User: The target is a bacterial integron gene cassette protein.

Target sequence: MARIVGNIGVKNIRFTKDKIYFELKDGREIGAPLDWFPRLKNASPEERENYYLTANGTGVHWESLDEDISIKYLLREQFCLLDATTERLKA

Starting binder: SYFEVLLRIIRDVLKDEPDSAHYEVRGGHIEVYFDEDGAHFILNGKGPLTRRNLVRALRKVRRYMRRPLLSPRTKRILRRIARRLRREVRRMQ

Here is the predicted structure of the unmutated complex.
């Protein structure tokens, strides 16, 4: 049976002081600054743990914070940051 | 109902954007997807049609628009959703 390719579902979520990290089912880990998500940054541990998965496992919704993060958006952002750095070097 | 108001707004705004955004209804929620950005967010459509619930939805849309790296088209769609929500809030005053 052929393996389904492209499943970027969330396996686990962890926080540091200034970042949020998503461990994906395909083995990758992706991080983002908490400054992008002020309600998560200022949330209690209990509020941060009150979430469920959306978009067939590729999104996360925090019920009490009414916040949503999409893995596809974060993956796209990594390439966009690289492009922005390249353009600054050219200018 | 509150859900029907939200659904009407989302459907009306997105009908003009068939190649850049779509929505799904799941368990009293409306999940809105922006294909260009890979982004999505959820409007909670549960509960009664009240001014408080409409303001909560409006605030979420406005907060979401501040997210970095959203395309200009996505921001325009969100602005239209926010404008429609604000209209409904005014009707409840």
């Amino acid at each position: 049976m052929a393996r389904i390719v492209g499943n970027i579902g969330v396996k686990n979520i962890r926080f540091t002081k200034d970042k949020i990290y998503f461990e994906l089912k395909d083995g990758r880990e992706i991080g983002a600054p908490l400054d992008w998500f002020p309600r998560l940054k200022n949330a209690s541990p209990e509020e941060r743990e009150n979430y469920y998965l959306t978009a067939n496992g590729t999104g996360v919704h925090w019920e009490s914070l009414d916040e949503d993060i999409s893995i596809k958006y974060l993956l796209r952002e990594q390439f966009c940051l690289l492009d922005a750095t390249t353009e600054r070097l050219k200018a | 109902s509150y859900f029907e108001v939200l659904l009407r707004i989302i459907r009306d705004v997105l009908k003009d954007e068939p190649d850049s955004a779509h929505y799904e209804v799941r368990g009293g929620h409306i999940e809105v997807y922006f294909d260009e950005d890979g982004a999505h967010f959820i409007l909670n459509g549960k509960g009664p049609l009240t001014r408080r619930n409409l303001v909560r939805a409006l605030r979420k849309v406005r907060r979401y628009m501040r997210r970095p790296l959203l395309s200009p088209r996505t921001k325009r769609i969100l602005r239209r959703i926010a404008r429609r929500l604000r209209r409904e809030v005014r009707r409840m005053q």

All structures and outcomes here are computed, and none is confirmed by measurement.

In the first round, does the binder's K60E variant still hold onto the target as well as before?

Expert: No, it is predicted to hold on far less well. K60, on the binder's second helix, forms salt bridges with target D66 and D68. Glutamate probably turns that attraction into repulsion, and the variant has no reliable modelled placement.

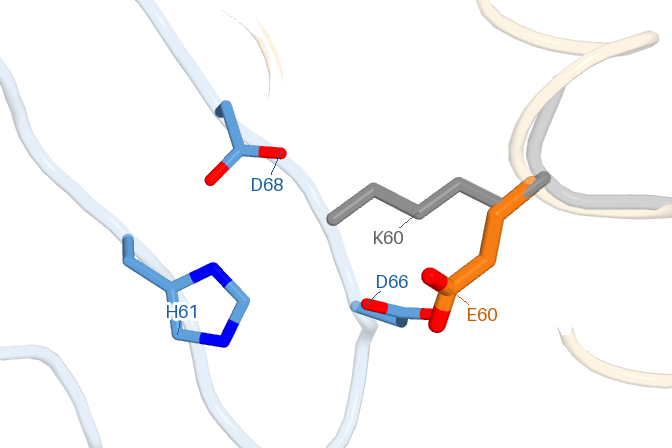
K60E is overlaid on the earlier pose, with the old side chain gray, the new one orange, and target H61, D66 and D68 blue. These views use one predicted model apiece and draw its polar contacts as dashes; the text counts only contacts that most of the models share.

User: Label P68V as gain, loss or neutral for binding.

Expert: A large predicted loss. The binder's loop residue P68 rests against target W36, and its backbone hydrogen-bonds to target Y73. With valine the binding arrangement becomes uncertain, perhaps because proline's ring keeps the loop in shape.

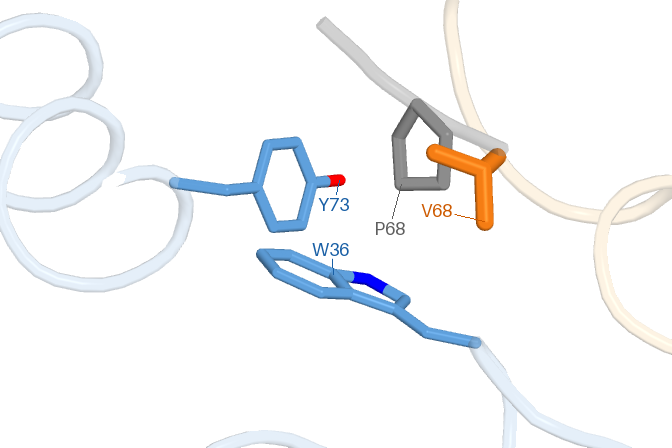
P68V is laid onto the earlier pose beside target W36 and Y73.

User: Verdict on P68L?

Expert: Strongly detrimental in the prediction, with no convincing complex. Leucine offers more hydrophobic surface than proline, so greasiness alone seems insufficient beside target W36.

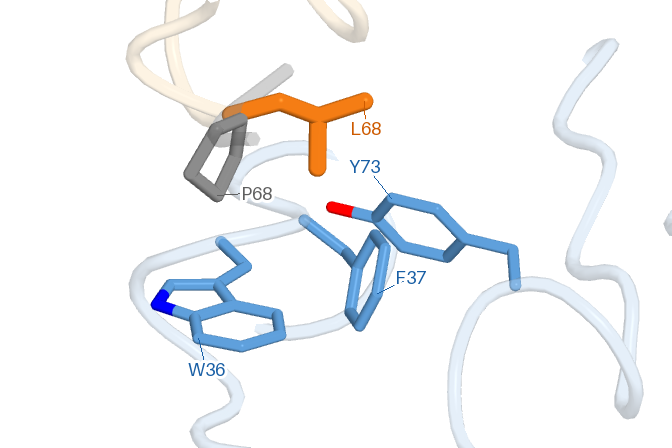
P68L is superimposed on the earlier pose near target W36, F37 and Y73.

User: Can you tell me whether P68I damages the interface?

Expert: Yes, predicted binding suffers greatly, and the pose is again unsettled. Valine, leucine and isoleucine all fail to replace proline, which suggests that its ring shape or backbone restraint matters.

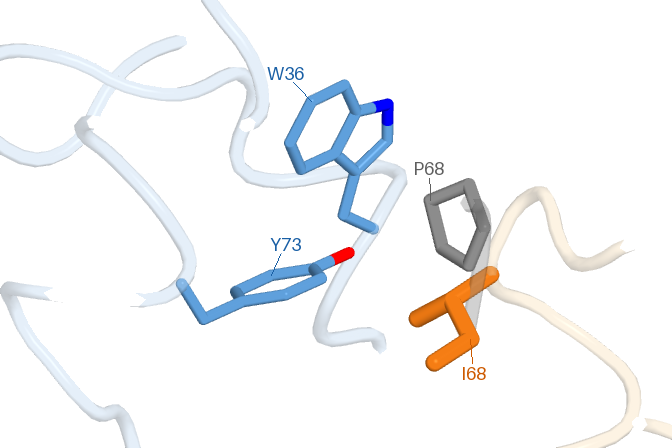
P68I is placed on the earlier pose with target W36 and Y73.

User: Does L69E hold on as well as the incumbent?

Expert: Yes, about as well, by prediction. In the binder's loop, L69 lies against target E77 and makes a backbone hydrogen bond to target R76. Glutamate loses that bond and stays against E77 despite their like charges. New hydrogen bonds elsewhere, including binder H29 to target E63, may compensate. The mutation is not kept.

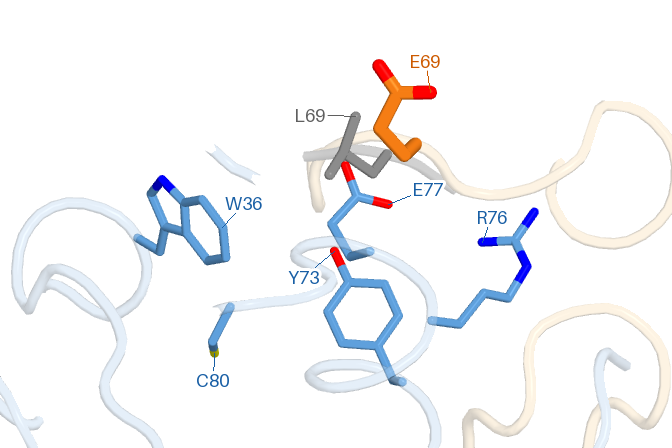
L69E is shown with target W36, Y73, R76, E77 and C80.

User: Is D37S a gain, a loss or neutral?

Expert: Neutral, as computed, and not carried forward. Both aspartate and serine at this binder loop position only graze target K72, Y73 and R76, so there is probably little to lose.

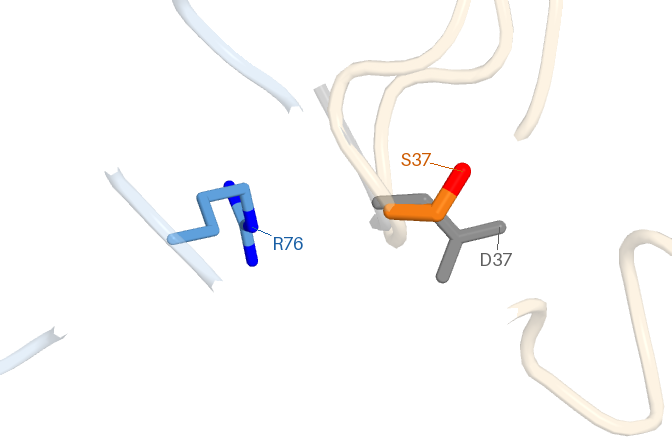
D37S appears beside target R76.

User: Verdict on D37W with A39S?

Expert: Predicted neutral. Tryptophan reaches from the loop to lie against target R76 and C80, while serine, on the binder's third strand, keeps alanine's contact with target Y73. Binder L69 loses its backbone bond to R76. The added packing brings no net advantage in this pair, and the incumbent stays.

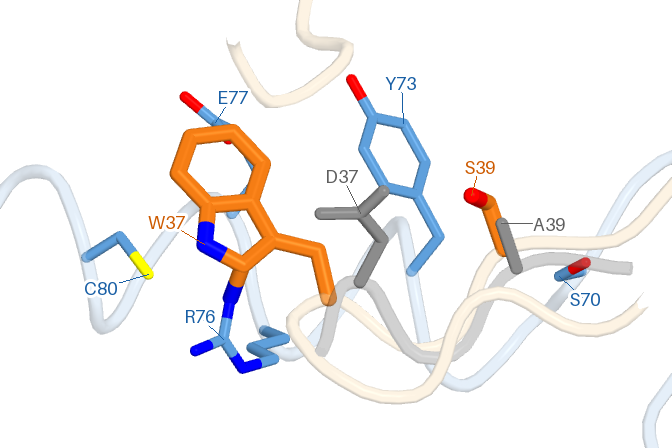
D37W and A39S are shown among target S70, Y73, R76, E77 and C80.

User: Would H40G with R67H damage the interface?

Expert: Yes, binding is expected to suffer. Binder H40, on the third strand, hydrogen-bonds to target T54 and touches G59 and S70. Binder R67, in the loop, lies against target F37 and Y73, forms a salt bridge with E67 and bonds to the backbone of D68. Glycine removes a side chain, and histidine lacks arginine's reach and dependable charge. The variant cannot be placed reliably, and either mutation could be responsible.

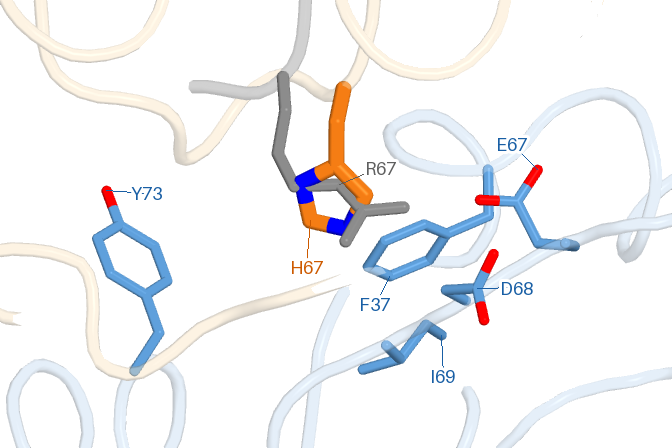
R67H is drawn with target F37, E67, D68, I69 and Y73.

User: Does G38V grip the target as well as before?

Expert: No, its predicted grip is weaker. G38, on the binder's third strand, makes backbone hydrogen bonds with target S70 and Y73. A branched side chain may crowd this close approach or strain the backbone, though the variant gives no trustworthy pose to check.

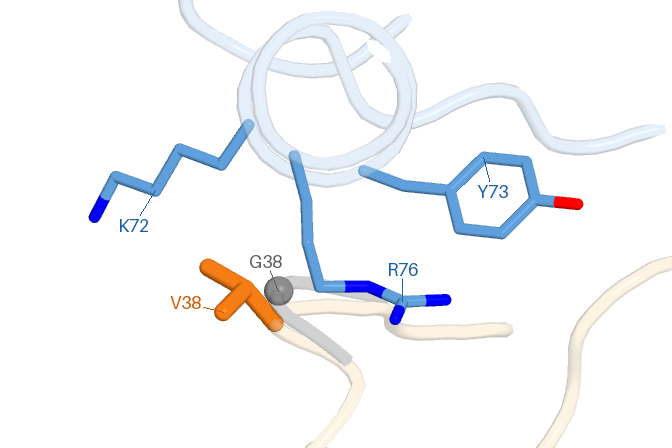
G38V is shown near target K72, Y73 and R76.

User: Gain, loss or neutral for K60F?

Expert: A large computed loss, with no well-defined complex. Phenylalanine cannot form lysine's salt bridges to target D66 and D68. Since acidic and uncharged replacements both do badly, the positive charge itself probably matters.

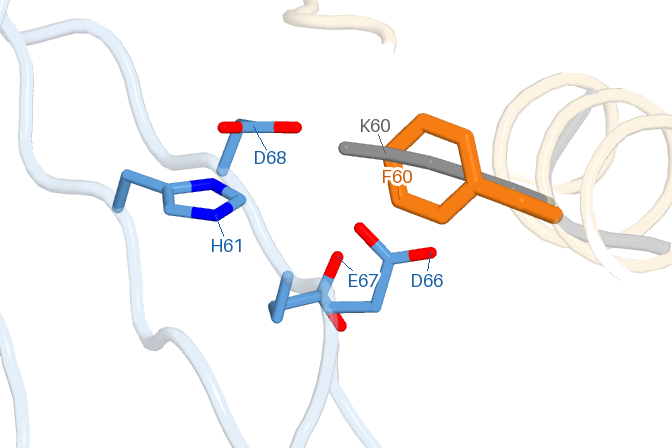
K60F is overlaid on the earlier pose near target H61, D66, E67 and D68.

User: Verdict on E31K?

Expert: Neutral in the prediction. E31, on the binder's second strand, has no persistent target contact here, and lysine only brushes target T54, which may be why reversing the charge matters little. The starting design remains the incumbent.

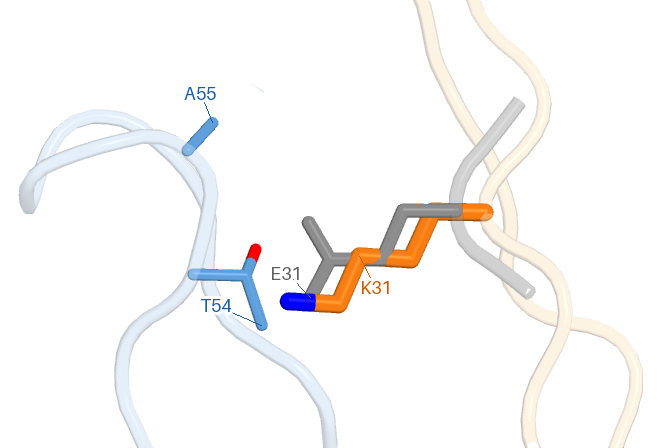
E31K appears with target T54 and A55.

User: Can you tell me whether L69N damages the interface?

Expert: No, it is predicted to benefit binding, and it becomes the incumbent. Asparagine keeps the loop's contact with target E77 but loses the backbone bond to R76. A small, uncharged polar group may suit this acidic neighbour better than leucine or glutamate, although the contacts alone don't explain the gain.

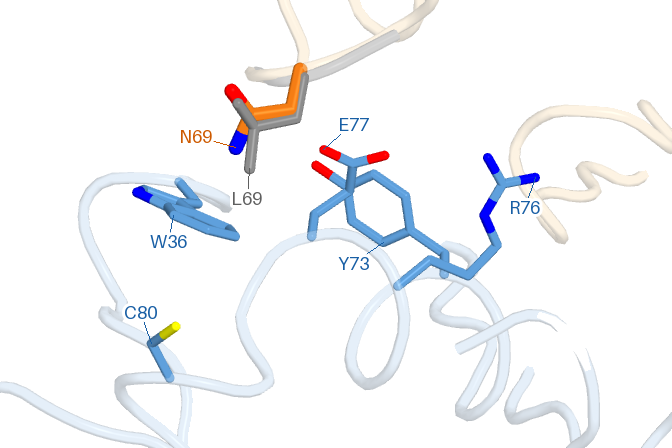
L69N is shown with target W36, Y73, R76, E77 and C80.

User: With R63Y added, does the binder hold on as well?

Expert: Yes, and far better, by prediction. On the binder's second helix, R63 bonds to the backbone of target D66 but sits close to the positive target R39. Tyrosine instead nestles against target P38, R39 and E67, hydrogen-bonding to E67 and the backbone of R39. Binder K60 also gains a bond to the backbone of D66. Less repulsion and a closer fit plausibly both help, and R63Y joins L69N in the incumbent.

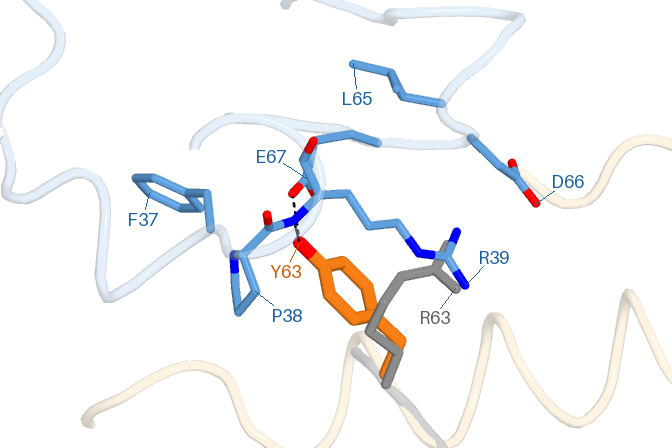
R63Y is drawn among target F37, P38, R39, L65, D66 and E67.

User: Label D35E with H40F as gain, loss or neutral.

Expert: A predicted gain, and both are kept. Binder loop position 35 makes no lasting target contact before or after. On the third strand, phenylalanine gives up histidine's hydrogen bonds to target T54 and S70 but spreads across T54, G59, D68, I69 and S70. Binder E31 now bonds to T54, while some other contacts lapse, including binder I42 with T54. Broader packing is a plausible cause, but neither mutation is tested alone.

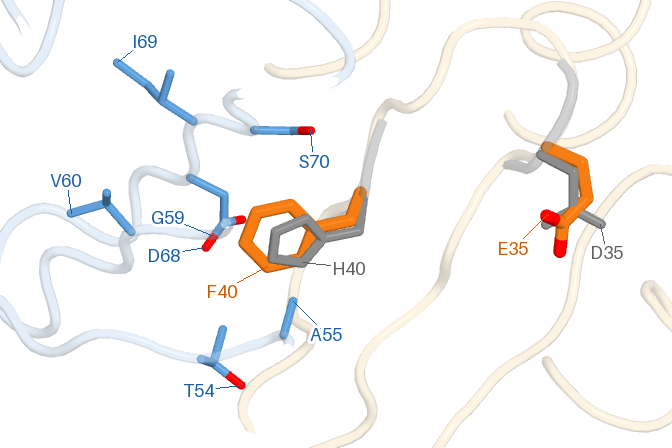
H40F and D35E are shown with target residues including T54, G59, D68, I69 and S70.

User: Verdict on E31H with Y63R?

Expert: Strongly detrimental to predicted binding, so the incumbent stands. Histidine loses binder E31's hydrogen bond to target T54 and hardly reaches it. Arginine gives up tyrosine's contacts with target P38 and E67 and returns a positive charge beside R39. The earlier R63Y result suggests this reversal explains much of the drop, while the share of E31H is unknown.

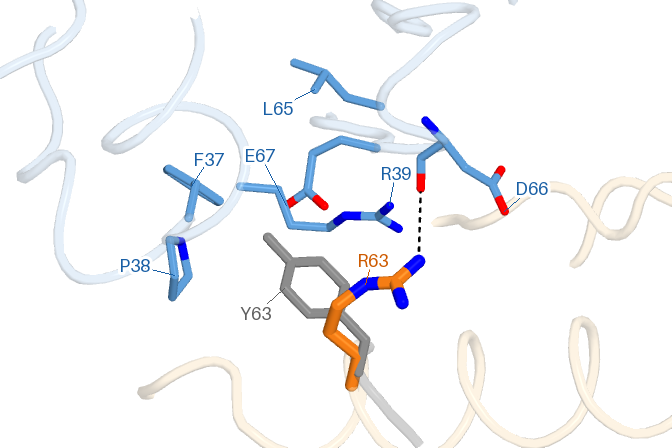
Y63R appears among target F37, P38, R39, L65, D66 and E67.

User: Would F40N with R67H damage the interface?

Expert: Yes, modelled binding suffers greatly, and neither is kept. The smaller, polar asparagine only skims target A55, D68 and S70, losing phenylalanine's broad packing. Histidine still touches target F37 and hydrogen-bonds to E67, but loses the salt bridge, the Y73 contact and the bond to the backbone of D68. Both sites lose contacts, so the cost cannot be assigned to just one.

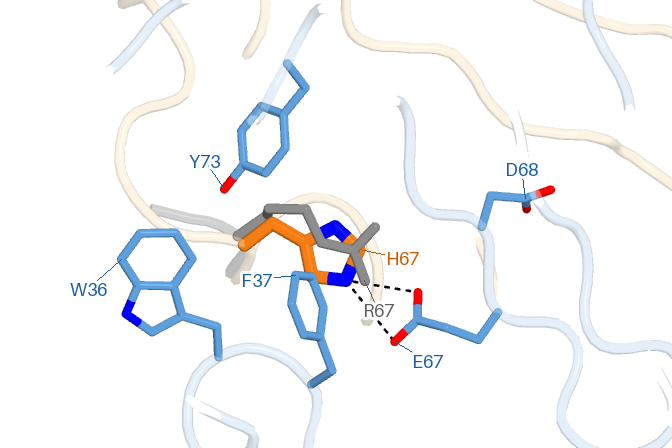
R67H is shown with target W36, F37, E67, D68 and Y73.

User: Which design is best overall, and what does this target want from a binder?

Expert: The best carries D35E, H40F, R63Y and L69N. It has a confidently modelled interface and is predicted to bind far better than the start.

Final binder: SYFEVLLRIIRDVLKDEPDSAHYEVRGGHIEVYFEEDGAFFILNGKGPLTRRNLVRALRKVRYYMRRPNLSPRTKRILRRIARRLRREVRRMQ

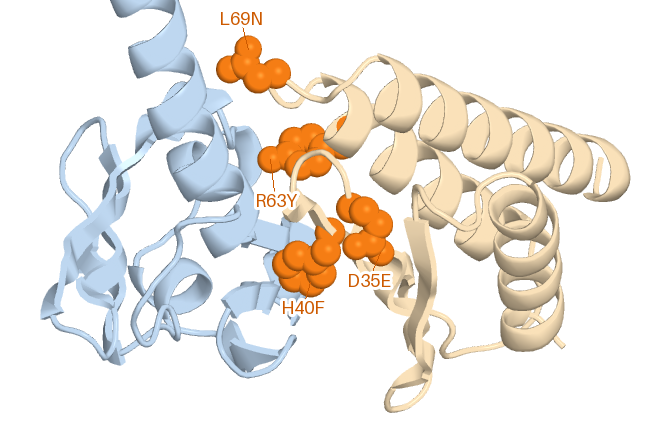
The whole final complex shows the target in pale blue and the binder in pale orange, with side chains that differ from the start as orange spheres.

The predictions favor a positive side chain at binder position 60 facing target D66 and D68, proline at binder 68 against target W36, and tyrosine at binder 63 to pack and hydrogen-bond around target R39 and E67. They also favor glycine at binder 38 and asparagine at binder 69, which hydrogen-bonds to target E77 in the final model. On the weaker evidence of paired mutations, they prefer a broad aromatic face at binder 40 and arginine at binder 67, reaching target F37, Y73 and E67.

The choices to avoid in the binder are losing the charge at 60, trading proline 68 for a branched hydrophobic residue, adding bulk at 38, placing arginine beside target R39, and shrinking the side chains at 40 and 67 together.